The target is an RNase III domain-containing protein from Herpotrichiellaceae.

Target sequence: MAQIQFDLTRAEEITRYQFRDRGLLYEALQSATRDRDELTGEIHESDGNRRLAKLGFAVLELAVVDEWFRRGMSHRELDLLRKKFLAKDYLSDAAQQKALHTCLSMSQRQENIAAPPMTMKLVLSAVMGAVWLDADLNLSEGLNNVKWVMQTFGSVYLYCS

Starting minibinder: HETRPEALERAPELAEEYYLASRRALRQFEAAGGDPALAPRFARRRRELLELTDGLERYVRTSPALRDEDVDFFVAQIDNIRRVLDGML

A model of the two together, with the target as the first chain:
């Protein structure tokens, strides 16, 4: 429990977002698992953050397209924005540069191993989904919060560039 | 005199600065474990950070360079900072 609270606190510092429902953030930090039941030998699987990550990636795309639209930018500029800000490698690199991988729940032997790029893309996307849901259907607040977190990770002014 | 690009560069920097300062204060408050000798110090620090945050809100709401949607964006981040400071109650 103390490690979980420490990881959540670190993630709130890294994302620059204070959650109302920290359970959403906890879910966003969970990797998919595949565990064998010790008594029956059966395989148990959990999606971890993957459902939340699908939501979060859709919201990320909405944020990029919304900014593009509001700025009156060209279709060519939209292609460039999408190619840059929604790319797996970009999202993974951004998450790792801010040390978001240090907030993941990992086995003791894996604590010193850098997280795989797909894992980091899923985590960052799931965090965006959690931020969106944390606004509790206040859609404009939720989108603004996602844009804020994107700006923190992207180092690009969505309103300016 | 301030342009919109200048305001959109300045306001996020202040919002980030005040958020991180508030997180540091909250960590120190939590580490103190409710020590009554330190309570006045934390109350003073919380008040200082709220005053800075209120000033940022005033700046954002009165800037002629910012549009209504810019104001809405930064008000959300101002509320974000206040949520951190609410943890020091």
């Amino acid at each position: 429990m103390a490690q979980i609270q420490f990881d959540l606190t670190r993630a709130e510092e890294i994302t620059r977002y204070q959650f109302r429902d920290r359970g959403l953030l906890y879910e966003a930090l969970q990797s998919a698992t595949r565990d064998r039941d010790e008594l029956t030998g059966e395989i148990h699987e959990s999606d971890g953050n993957r459902r939340l990550a699908k939501l979060g990636f859709a919201v990320l795309e909405l944020a990029v397209v919304d900014e593009w639209f509001r700025r009156g930018m060209s279709h060519r500029e939209l292609d460039l924005l999408r190619k840059k800000f929604l790319a797996k490698d970009y999202l993974s690199d951004a998450a790792q540069q801010k040390a978001l991988h240090t907030c993941l729940s990992m086995s003791q032997r894996q604590e010193n191993i850098a997280a795989p790029p797909m894992t980091m893309k899923l985590v960052l996307s799931a965090v965006m989904g959690a931020v969106w849901l944390d606004a509790d259907l206040n859609l404009s607040e939720g989108l603004n919060n996602v844009k804020w977190v994107m700006q923190t990770f992207g180092s690009v002014y969505l309103y300016c560039s | 005199h301030e342009t919109r690009p200048e305001a959109l560069e300045r306001a996020p920097e202040l919002a980030e600065e005040y958020y991180l300062a508030s997180r540091r204060a909250l960590r120190q408050f939590e580490a103190a474990g409710g020590d009554p000798a330190l309570a006045p110090r934390f109350a003073r620090r919380r008040r200082e950070l709220l005053e800075l945050t209120d000033g940022l809100e005033r700046y954002v709401r009165t800037s002629p360079a910012l549009r209504d949607e810019d104001v809405d964006f930064f008000v959300a981040q101002i509320d974000n900072i206040r949520r951190v400071l609410d943890g020091m109650l």

All structures and binding effects described here were computed, not measured.

## Mutant 1

With Q77->R, the binder was predicted to hold the target more tightly than the starting design did. Q77, on the binder's third helix, had rested against target W148. Arginine kept that contact and also reached target N145, packing against it and forming a hydrogen bond, which probably accounted for the gain. This mutant became the running best.

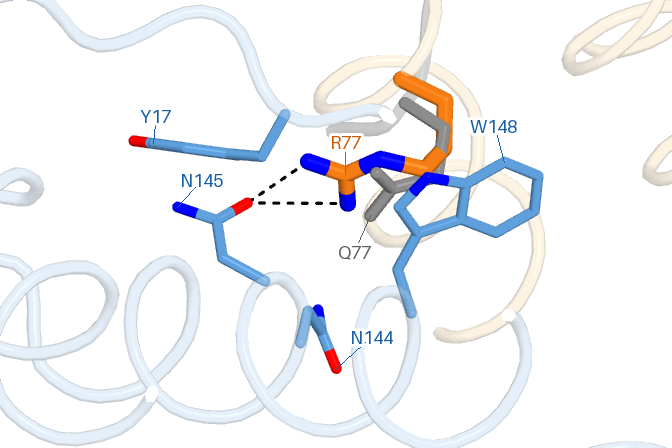
Q77->R beside target N145 and W148, with the old side chain gray, the new one orange and target residues blue. Here and below, any dashes link polar atoms that lie close in one sampled model; the description keeps to bonds found in a majority of the models.

## Mutant 2

The R23->L/R77->Q substitutions sharply reduced predicted affinity. From the binder's first helix, R23 had formed a salt bridge with target E12 and hydrogen bonds to target Q18 and the T9 backbone. Leucine kept only the packing against target E13, while glutamine at binder position 77 gave up target N145. Either loss could have contributed, and the mutant was dropped.

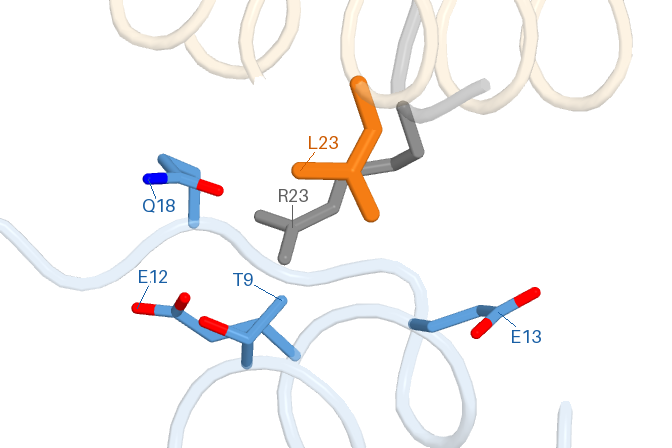
R23->L among target T9, E12, E13 and Q18.

## Mutant 3

In the R23->K mutant, modelled recognition of the target was much poorer. Lysine still bonded to target E12 and Q18, but lost the T9 backbone and the packing against E12 and E13. The binder shifted, and its N80 let go of the target R16 backbone. Positive charge alone apparently could not replace arginine's broad guanidinium group, so R23 stayed.

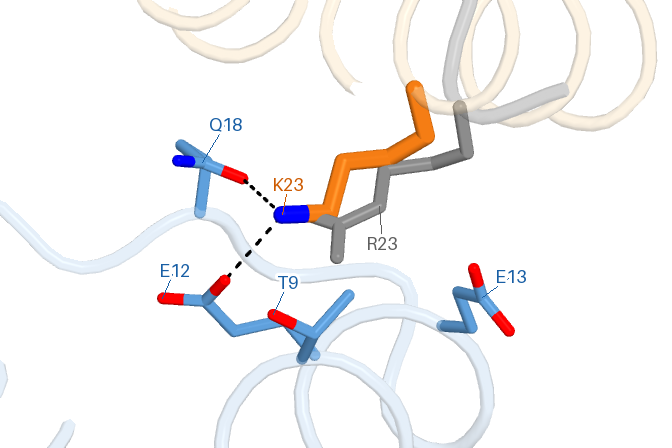
R23->K with target T9, E12, E13 and Q18.

## Mutant 4

The L8->F mutant's affinity was estimated to be far below that of the running best. Both side chains lay against target Y159 from the binder's first helix, and elsewhere binder R77 stopped packing against target N145. These small differences did not explain so large a drop. Leucine was retained.

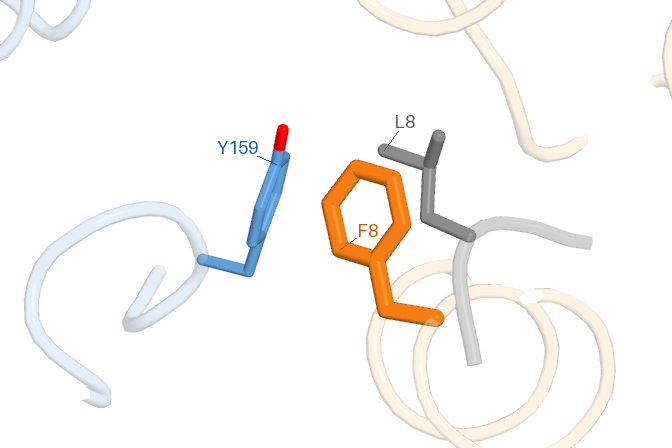
L8->F next to target Y159.

## Mutant 5

Compared with the running best, E9->A/Y19->F/R77->Q produced tighter predicted binding. On the binder's first helix, position 9 had no lasting contact in either form. F19 lacked tyrosine's hydrogen bond to the target E12 backbone but kept its ring against target R16 and Y17, and Q77 again touched only target W148.

Around them, binder R23 gained a salt bridge with target E13, while binder A15 and R83 settled against target W148 and Y17, respectively. Binder P12 eased off W148. The new contacts may have outweighed the lost ones, though no single edit could be credited. All three were carried forward.

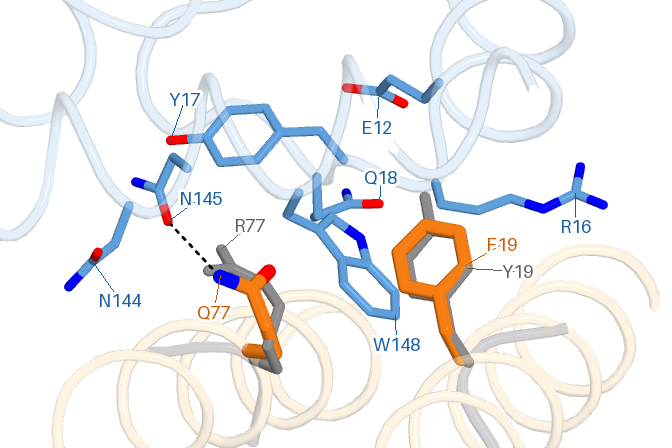
Y19->F and R77->Q with target E12, R16, Y17, N145 and W148.

## Mutant 6

Much weaker binding was computed for R23->Q/D72->T/V84->S, and the binder could not be placed reliably. In the running best, its R23 had paired with target E12 and E13, while on the third helix D72 grazed target N144 and V84 leaned on target Q18. Removing the arginine's charge was a plausible cause, although the small, polar serine may also have cost packing. None of the edits was kept.

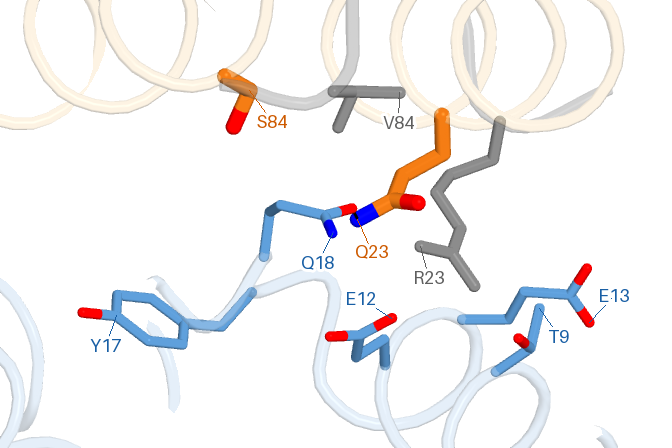
R23->Q and V84->S near target T9, E12, E13 and Q18.

## Mutant 7

With P12->A/L20->I/R83->M, the binder was predicted to bind far less tightly. No trustworthy pose emerged, leaving only the old contacts as a guide. Binder P12 had merely brushed the target, whereas L20 lay against target R16, and R83 ran along target Y17, Q18 and R20, hydrogen-bonding to the Q18 backbone. Methionine's side chain cannot make that bond, and isoleucine branches closer to the backbone than leucine, so either may have hurt. The running best stood.

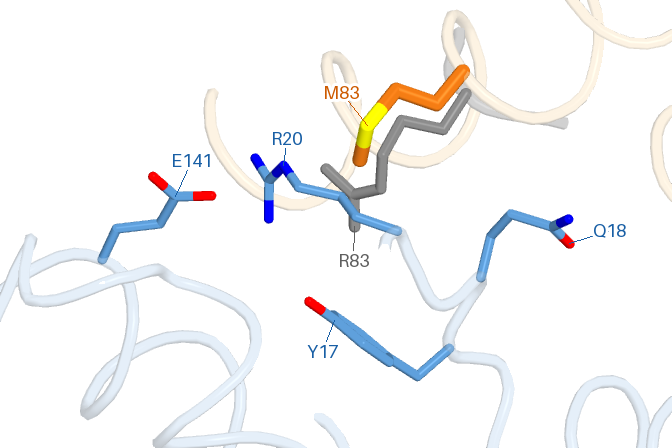
R83->M laid onto the earlier pose, with target Y17, Q18, R20 and E141.

## Mutant 8

The E16->R/R27->N/V84->L substitutions greatly reduced predicted affinity and left the pose uncertain. On the binder's first helix, E16 and R27 had formed salt bridges with target R16 and E13, respectively. The edits would have set like charges together in the first pair, removed a charge from the second, and enlarged the side chain facing target Q18. Their effects could not be separated, and all were discarded.

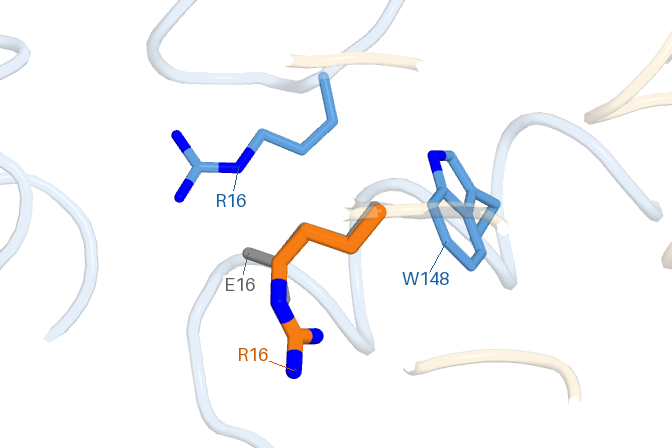
Binder E16->R superimposed on the earlier pose, beside target R16 and W148.

## Mutant 9

With V84->L alone, modelled recognition was much poorer. Leucine still touched target Q18, but the binder moved: its E16 came off target W148, and its R23 lost both the packing against target E12 and the salt bridge to E13. Extra bulk on the third helix seemed to have disturbed contacts on the first. Valine stayed.

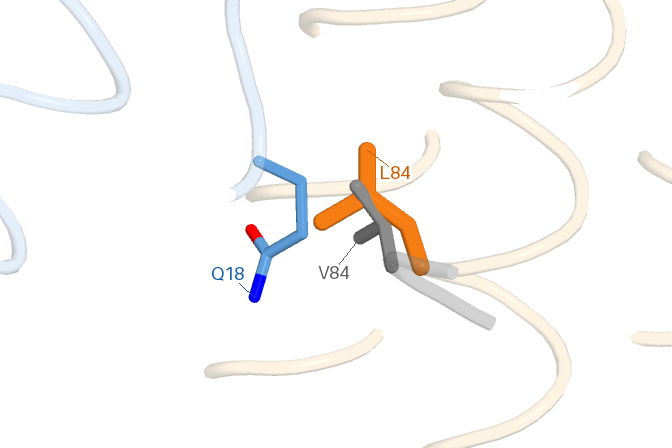
V84->L against target Q18.

## Mutant 10

Affinity for R23->F/E69->Y/F73->L was estimated to be far lower than for the running best. Binder F23 met only target Q18, with none of arginine's polar bonds. On the third helix, L73 kept target N144 and K147 but traded W148 for Y157, and position 69, once marginal, now reached target R71 and Y157.

The shifted binder found new salt bridges through R24 and R27, but its A15 and E16 left target W148 and its F19 left target R16. The new contacts apparently did not repay these losses, and the mutant was set aside.

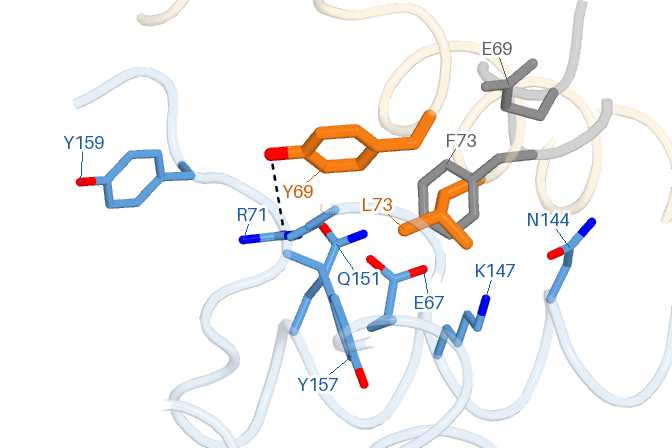
F73->L and E69->Y with target R71, N144, K147 and Y157.

## Mutant 11

Relative to the running best, F19->Y/A37->E produced looser predicted binding. Position 37, on the binder's second helix, made no stable contact either way. Y19 hydrogen-bonded to the backbone of target E12 and Y17, yet binder R23 lost its salt bridge to target E13, and binder R83 came off target Y17. Both contacts had arrived along with F19, suggesting that the hydroxyl cost more than it gave, though an effect of E37 could not be excluded. Neither edit was kept.

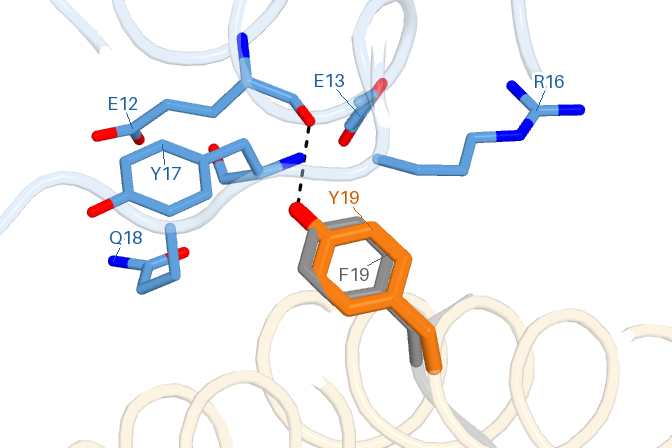
F19->Y beside target E12, E13, R16 and Y17.

## Mutant 12

Computed binding for F19->Y/N80->Y was much weaker. N80, on the binder's third helix, had hydrogen-bonded to the target backbone at R16 and Q18. The mutant docked differently, with both tyrosines away from that loop and against target W148. A large ring probably could not substitute for the compact amide, although that edit was not tested alone. The running best was unchanged.

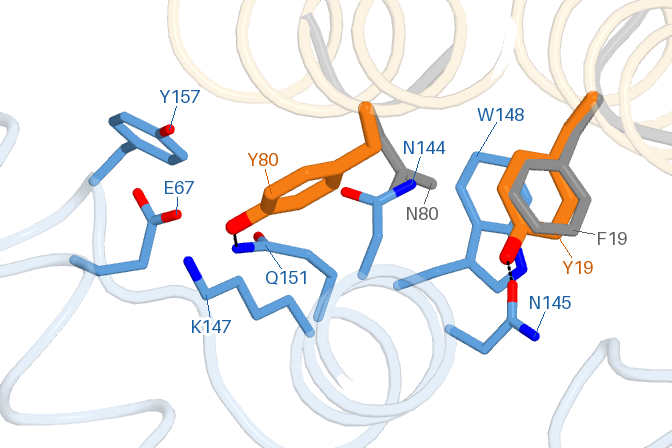
N80->Y and F19->Y near target N144, N145, K147 and W148, with the old binder laid onto the new pose.

## Mutant 13

With P12->A/D79->K, the binder was expected to bind more tightly. Its A12, like the proline, only skimmed target W148. On the third helix, D79 had lacked a steady partner, whereas K79 formed a salt bridge with target E141. Removing an acid near that glutamate, adding the bridge or relieving the first helix of a proline could each have helped. Both edits entered the running best.

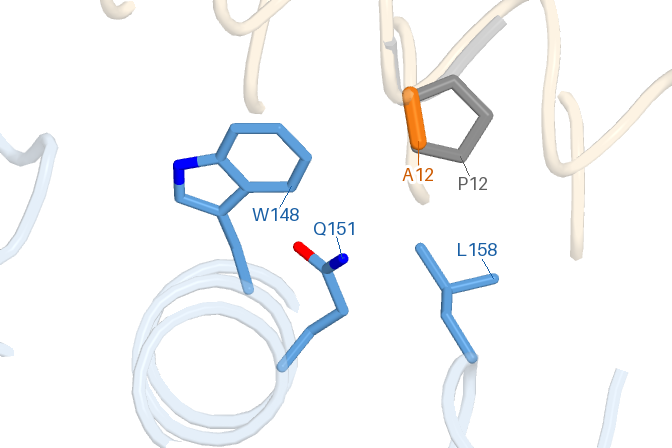
P12->A near target W148, Q151 and L158.

## Mutant 14

The E16->I/F73->Y/N80->H substitutions cut predicted affinity steeply, and no dependable pose was found. Isoleucine could not keep the salt bridge to target R16. Tyrosine added a hydroxyl to a ring that had nestled among target N144, K147, W148 and L158, and histidine replaced the amide that had gripped the target loop. Any of these might have been responsible, and none was retained.

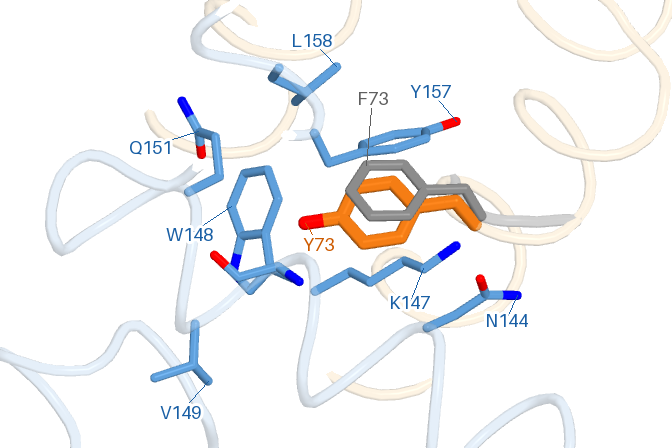
F73->Y overlaid on the earlier pose, among target N144, K147, W148 and L158.

## Mutant 15

In the K79->Y mutant, modelled recognition was essentially intact. Tyrosine only grazed target E141, but binder R83 took over the salt bridge, and binder L8 gained contact with target Y159. Lysine itself therefore seemed dispensable, perhaps because R83 could compensate. With no clear gain, K79 stayed.

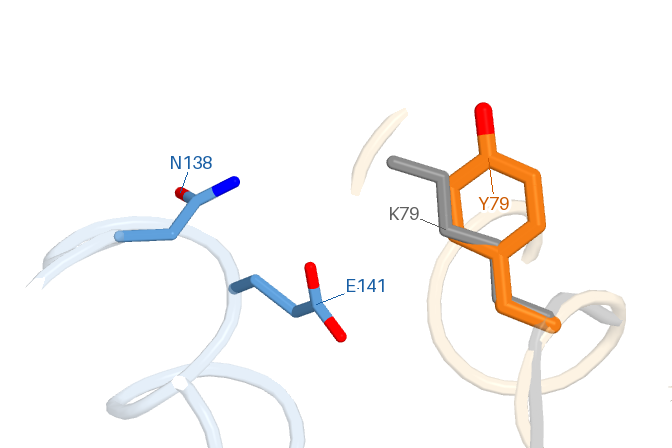
K79->Y with target N138 and E141.

## What the predictions favor

The best design overall was mutant 13, which carried E9->A/P12->A/Y19->F/D79->K and was predicted to bind far better than the start, with a confidently modelled interface.

Final sequence: HETRPEALARAAELAEEYFLASRRALRQFEAAGGDPALAPRFARRRRELLELTDGLERYVRTSPALRDEDVDFFVAQIKNIRRVLDGML

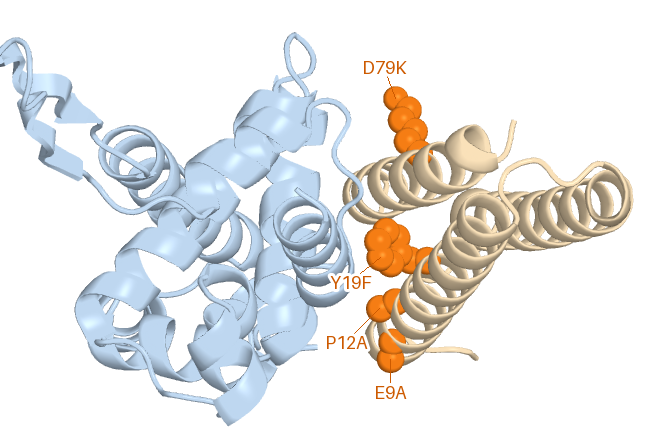
The final complex, with the target pale blue, the binder pale orange and side chains that differ from the start as orange spheres.

The predictions favored a binder that engaged three parts of this target. At the acidic target pair E12 and E13, they favored arginine at binder position 23, supported by R27. Along the target loop from R16 to R20, they favored an acid at binder position 16, nonpolar packing from F19, L20 and a compact V84, and hydrogen bonds from N80 and R83 to the loop's backbone. Around target W148, the best design placed binder F73, A15, E16 and Q77, with L8 nearby on target L158. Arginine at binder position 77 also helped in the starting design, and lysine or tyrosine served about equally at 79.

The clearest things to avoid were replacing binder R23, even with lysine, and adding bulk as in L8->F or V84->L. Combined edits argued less directly against tyrosine at binder position 19 and against disturbing E16, F73, N80 or R83. New contacts generally failed to improve predicted binding when they came at the expense of those around R23 and the target loop.